# A nanobody against a plant ubiquitin-like domain

Our target is a ubiquitin-like domain-containing protein from a flowering plant. The site spans the face of its β-sheet, the neighbouring loops and part of its C-terminal tail. Every structure and binding outcome here is a computer prediction; none has been measured.

The target: MKVFVKTLKGARFEIEVKPEDKVSDVKKIIETVQGADVYPAGQQMLIYQGKVLVDGSTLEENKVDDNSFIVVMLSKSKSPSGEGSTTSAAQATKVIFNNAAILMLI

The starting nanobody: QVQLVESGGGLVQAGGSLRLSCAASGSTFIIDNMGWYRQAPGKQRELVAVIFASGVTDYADSVEGRSTISSDNAKNTVYLQLSSLKPEDTAVYYCNAEARNPERPSYMYEYWGQGTQVTVSS

Numbering is sequential along each chain, with no antibody scheme. At the outset, the binder's CDR2 covers target Leu8, Ile47, Val71 and Met73, while CDR1 and CDR3 meet at target Gln49. Each step mutates the best design so far, the parent, and is compared with it.

## The loops around the sheet

We begin with S27E/P105N, which is predicted to be neutral, so the parent stays. In CDR1, Ser27 only grazes target Ile106, and glutamate finds no lasting partner. In CDR3, Asn105 keeps the hydrogen bond that proline makes to target Gln49, as a main-chain bond can survive a change of side chain.

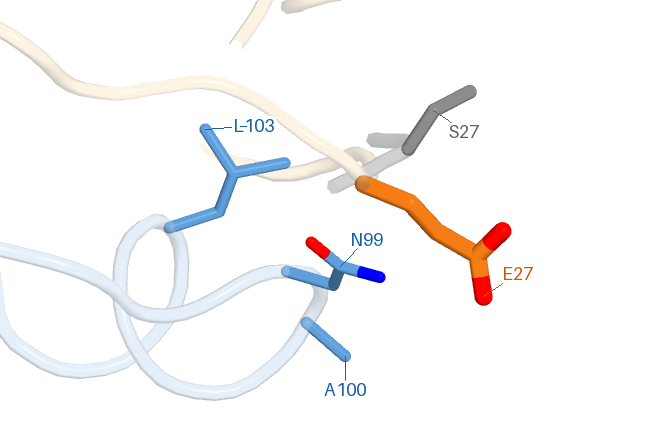
S27E near target Asn99, Ala100 and Leu103, with the old side chain gray, the new one orange and target residues blue. Only one of the repeated predictions is pictured each time, with dashes for its possible hydrogen bonds; the text goes by what most predictions agree on, which may be fewer bonds.

Next, G26L/D58R ranks higher and becomes the parent. Binder position 26 has no steady contact either way. In CDR2, Arg58 gives up aspartate's salt bridge to target Lys76, still lies against Leu8 and Met73, and adds a hydrogen bond to the Leu74 backbone. Arginine suits such a spot, with a hydrocarbon stem and a hydrogen-donating tip, though this step cannot separate the mutations. The pose shifts, moving binder Val56 from target Met73 to Ile47.

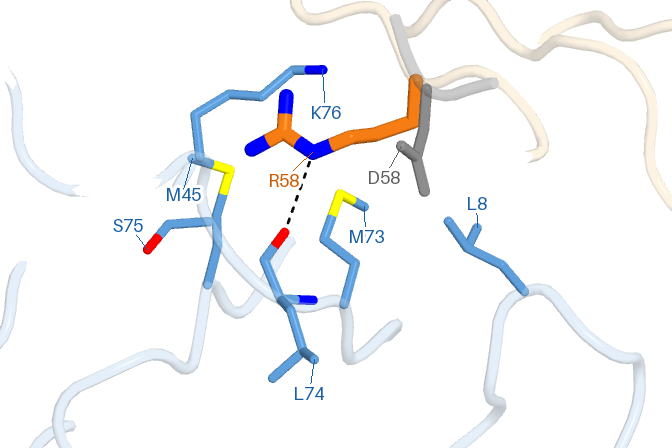
D58R among target Leu8, Met73, Leu74 and Lys76.

With R100H, predicted affinity rises again, and we carry it forward. Both side chains at this CDR3 position rest against target Gln49, and the pose adjusts. A compact, mostly neutral ring may fit better there, but the contacts leave the gain unexplained.

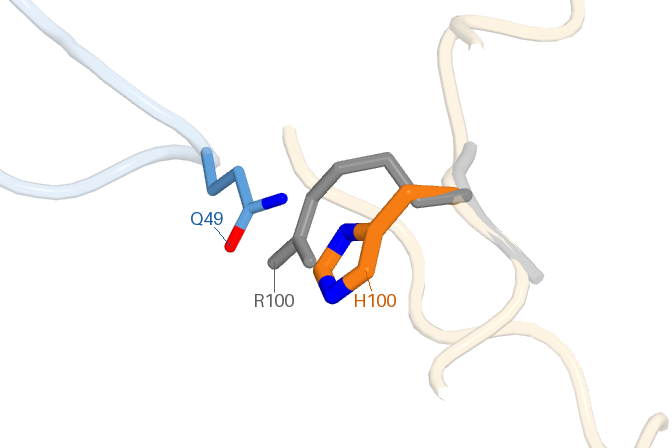
R100H beside target Gln49.

Y59F/E98R brings a large predicted loss, with no reliable binding pose. The parent's Tyr59 has no persistent contact, whereas its Glu98, in CDR3, forms a salt bridge with target Lys6. Placing arginine opposite that lysine is the likelier culprit.

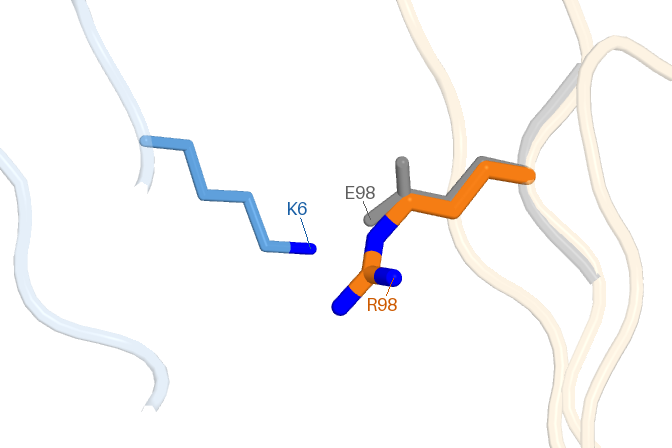
E98R and target Lys6, with the variant laid onto the parent's pose.

## CDR2 and the hydrophobic face

R58F alone ranks lower. The ring still covers target Leu8 and Met73, but it loses the Lys76 contact and cannot hydrogen-bond to Leu74. As the binder shifts, its Val56 leaves target Ile47. Hydrophobic contact alone appears insufficient at position 58.

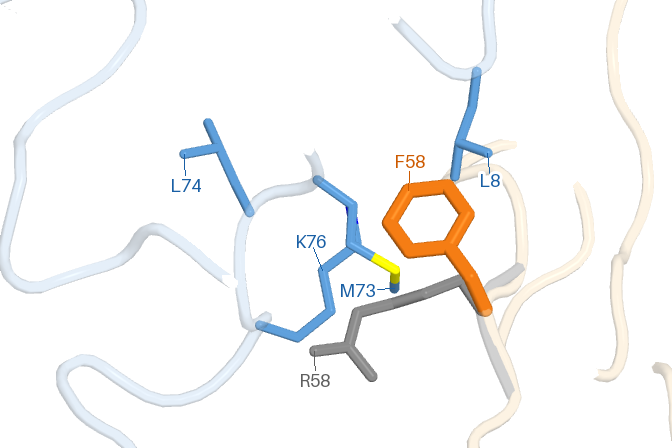
R58F with target Leu8, Met73, Leu74 and Lys76.

I31L/G55L/R58H is predicted to be deleterious. In CDR1, Leu31 picks up target Phe97, while Leu55 in CDR2 merely brushes the tail. His58 keeps target Leu8 and Met73 but loses Leu74 and Lys76, perhaps because it lacks arginine's reach.

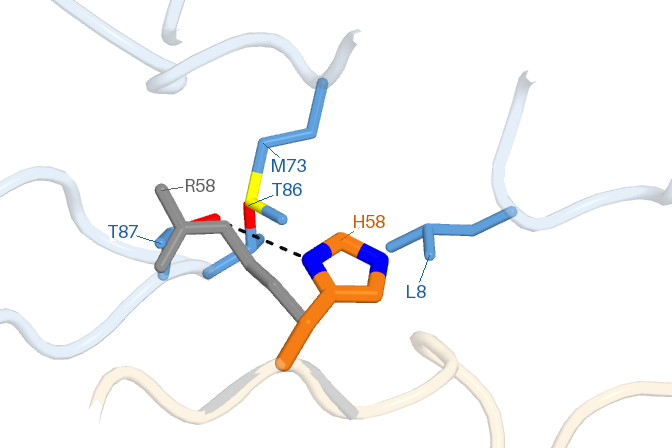
R58H near target Leu8 and Met73.

Predicted affinity also falls with T57L/R58N. Binder Thr57 has no steady partner, and leucine only skims target Thr87 and Ala90. Asn58 could donate a hydrogen bond, yet makes none to target Leu74, suggesting that length matters as well as polarity.

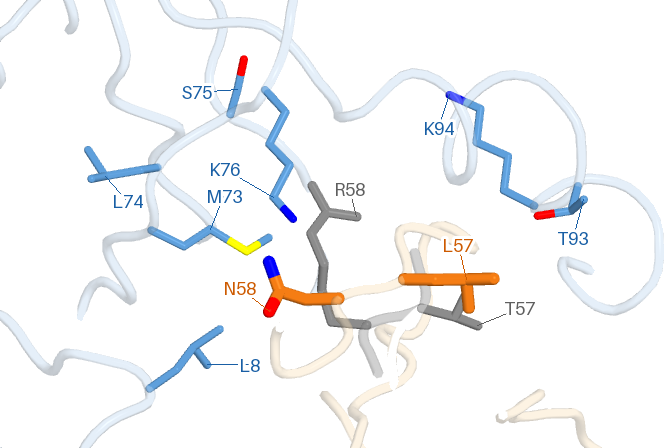
R58N and T57L with target Leu8, Met73, Leu74 and Lys76.

## Around the target's Gln49–Gly50 turn

D32T/S54G/S106R ranks far lower, and the model cannot place the binder with confidence. In the parent, CDR1's Asp32 leans on target Gln49, and CDR2's Ser54 bonds to the target Gly50 backbone through both main chain and hydroxyl. Ser106, in CDR3, lightly touches target Asp65 through Phe69. Glycine removes the hydroxyl and may loosen CDR2, but any of these mutations could contribute.

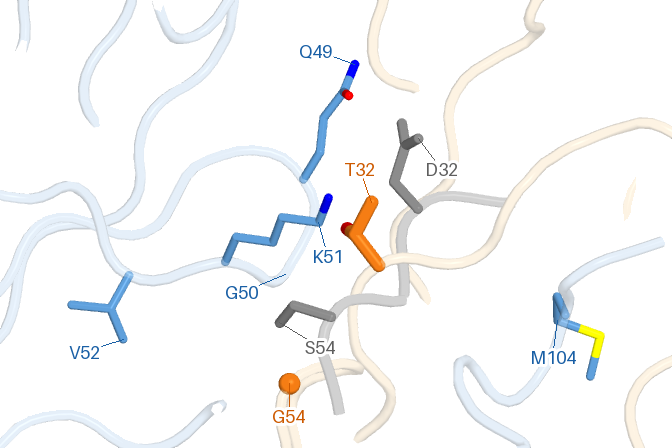
S54G and D32T near target Gln49, Gly50, Lys51 and Val52.

For F29A/S54A/R58Y, the predicted loss is large. Binder Phe29 has no steady contact, and alanine only grazes target Ile102. Ala54 keeps the main-chain bond to target Gly50 but lacks the hydroxyl, and Tyr58 loses the bond to target Leu74. Removing both polar anchors plausibly compounds the cost.

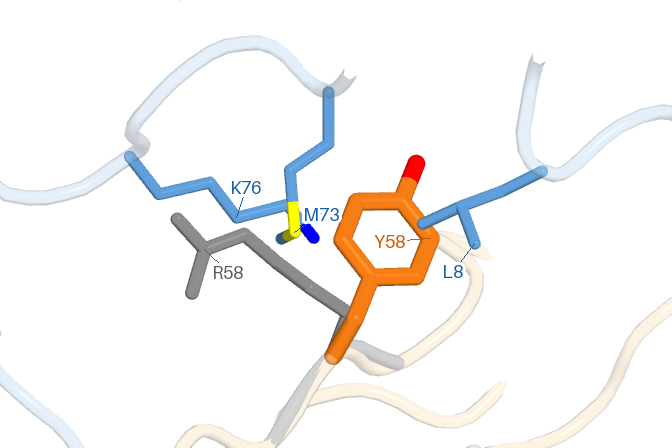
R58Y beside target Leu8, Met73 and Lys76.

V56L/S106F ranks lower. Binder Leu56 keeps target Met45 but trades Ile47 for Met73, while Phe106 remains peripheral. The pose moves, and binder Arg58 loses its bond to target Leu74, so a longer side chain at 56 may disturb its neighbour.

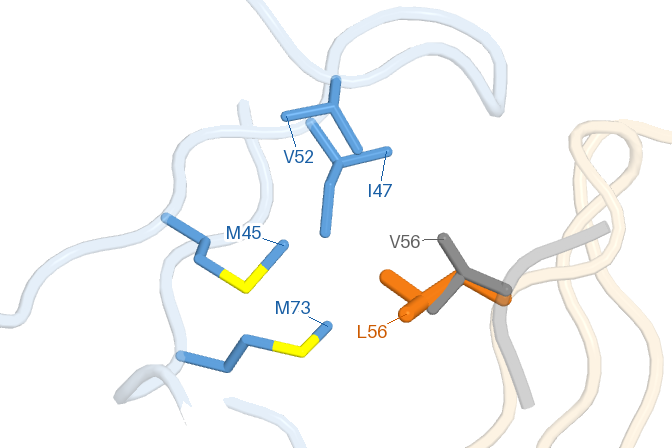
V56L among target Met45, Ile47, Val52 and Met73.

Predicted affinity falls sharply with S54L/S106A. Binder Leu54 spreads across target Gly50, Lys51 and Val52 but forfeits serine's hydrogen bonds, and Ala106 makes only glancing contacts. The wider footprint seems a poor exchange for those bonds.

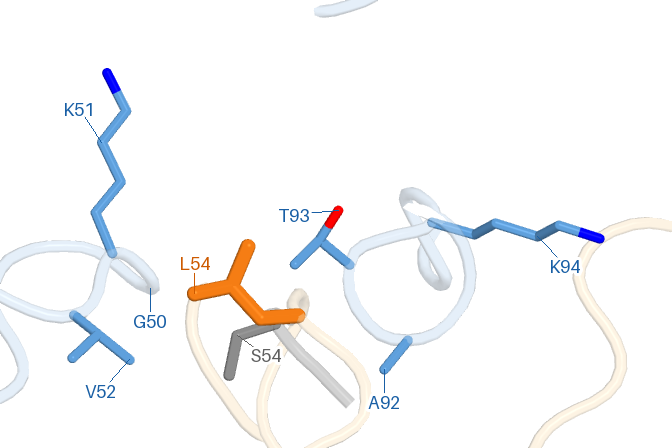
S54L against target Gly50, Lys51 and Val52.

S54R/S106A is likewise predicted to be strongly deleterious. Binder Arg54 lies along target Gly50 and Lys51 without serine's bonds, and Ala53 is drawn away from that glycine. Lost bonds at 54 would explain both this step and the previous one, although their shared S106A, again marginal in its contacts, cannot be excluded.

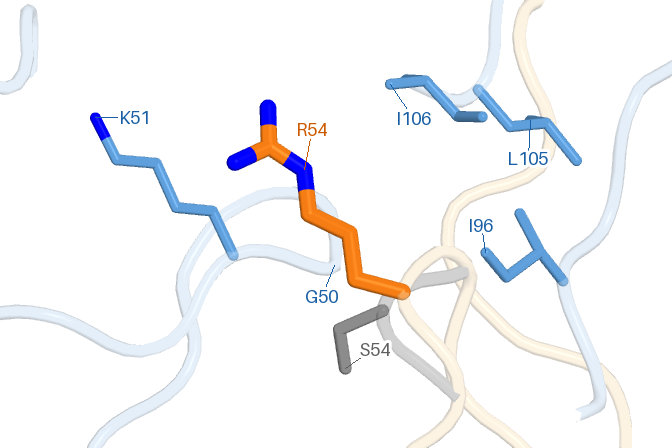
S54R beside target Gly50 and Lys51.

## CDR1 and its CDR2 neighbours

L26G/M34I/V50I gives a predicted gain and becomes the parent. Binder position 26 returns to glycine, just brushing target Ala100, and position 34 has no steady contact before or after. In CDR2, Ile50 settles against target Leu8, which valine only grazes. The extra carbon may fill a gap, but no mutation is isolated, and Val50 also reaches Leu8 in several lower-ranking variants.

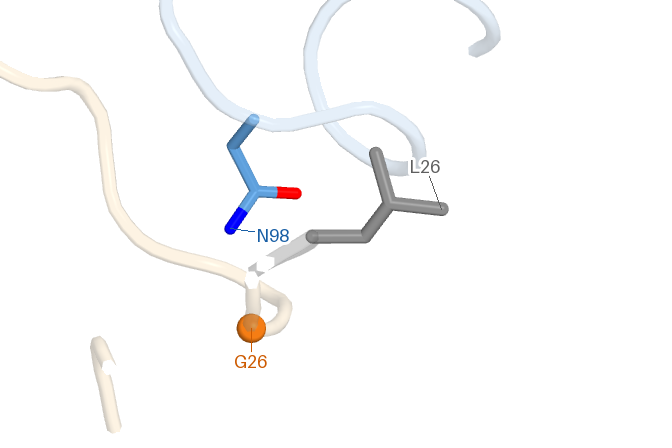
L26G near target Asn98.

T28G leaves the ranking essentially unchanged and is not kept. Binder Thr28 has no stable partner, and glycine lightly touches target Leu105 and Ile106. Binder Phe29 gains a main-chain bond to target Leu105, with no evident benefit.

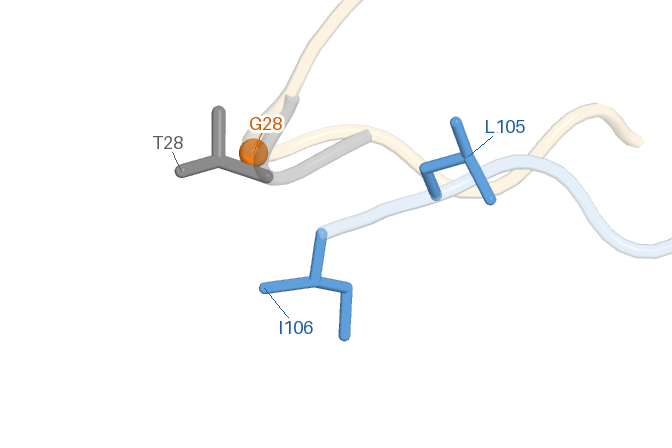
T28G near target Leu105 and Ile106.

D32G, by itself, produces a large predicted loss. Aspartate's contact with target Gln49 dwindles to a faint touch, the pose shifts, and binder Ile50 comes off target Leu8. This CDR1 side chain seems to help seat the wider interface.

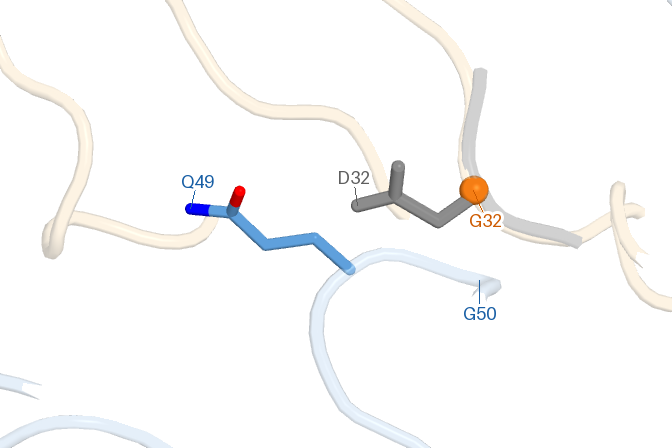
D32G beside target Gln49 and Gly50.

V56W/R58V ranks far lower and yields no dependable pose. Tryptophan probably crowds the spot where binder Val56 meets target Met45 and Ile47, while valine at 58 cannot supply the side-chain bond to target Leu74.

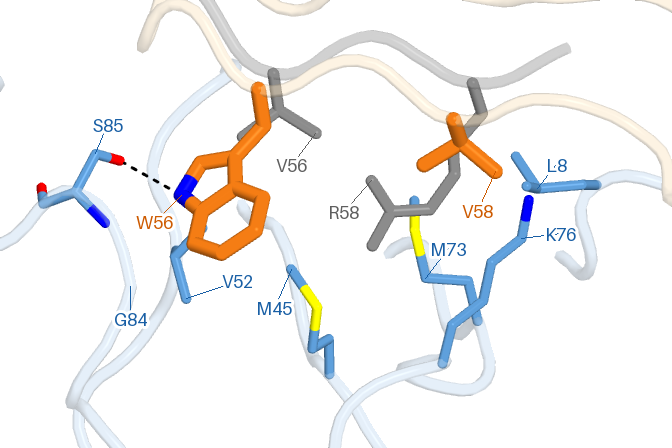
V56W and R58V with target Leu8, Met45, Met73 and Lys76.

With D32P, predicted affinity falls steeply. Proline still contacts target Gln49, and binder Glu98 gains packing against target Lys6, so the contacts do not explain the loss. As glycine also fares badly, aspartate's polarity or its effect on the shape of CDR1 may matter.

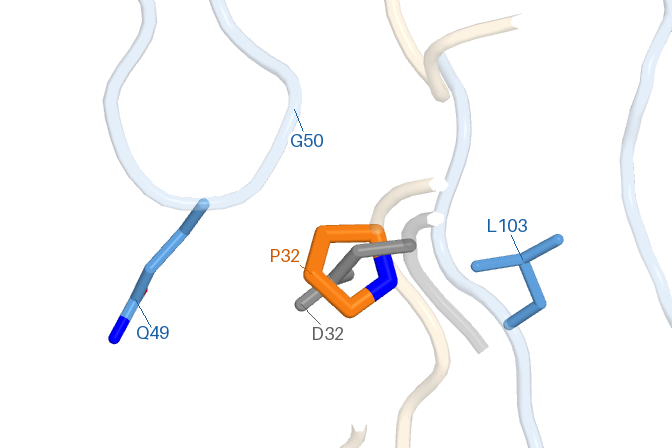
D32P near target Gln49, Gly50 and Leu103.

## What the target wants

The best design comes from L26G/M34I/V50I and differs from the start by M34I/V50I/D58R/R100H. It ranks far higher than the start, and its interface is modelled with confidence.

Its sequence: QVQLVESGGGLVQAGGSLRLSCAASGSTFIIDNIGWYRQAPGKQRELVAIIFASGVTRYADSVEGRSTISSDNAKNTVYLQLSSLKPEDTAVYYCNAEAHNPERPSYMYEYWGQGTQVTVSS

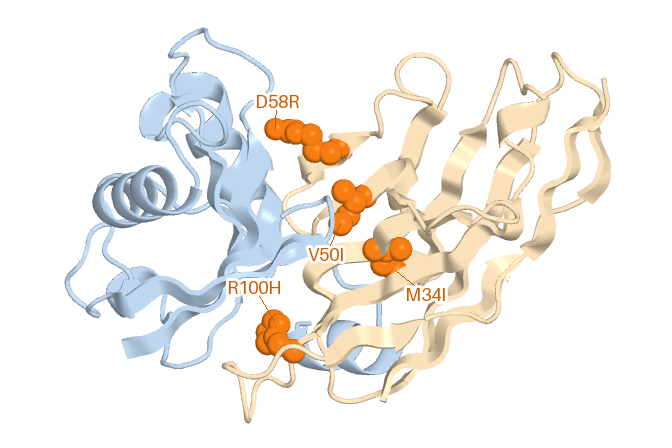
The final complex, target pale blue and binder pale orange, with side chains that differ from the start as orange spheres.

The predictions favor a close hydrophobic fit on the sheet. Binder Ile50 meets target Leu8, Phe52 covers Ile47, Val71 and Met73, and a compact Val56 sits on Met45 and Ile47. Binder Ile31 and nearby framework residues hold target Phe97, and Met108 meets Phe69, although their individual worth is untested.

Around that core, the predictions favor polar side chains of the proper length: a long Arg58 to reach the target Leu74 backbone, a small Ser54 for target Gly50, Asp32 and His100 beside target Gln49, and an acidic Glu98 opposite target Lys6. Binder positions 27, 28 and 105 appear tolerant of the changes tried.

They argue against glycine or proline at binder position 32 and phenylalanine at 58. On the weaker evidence of combined mutations, they also disfavor other replacements for Arg58, losing Ser54, extra bulk at 56 and a positive charge facing target Lys6.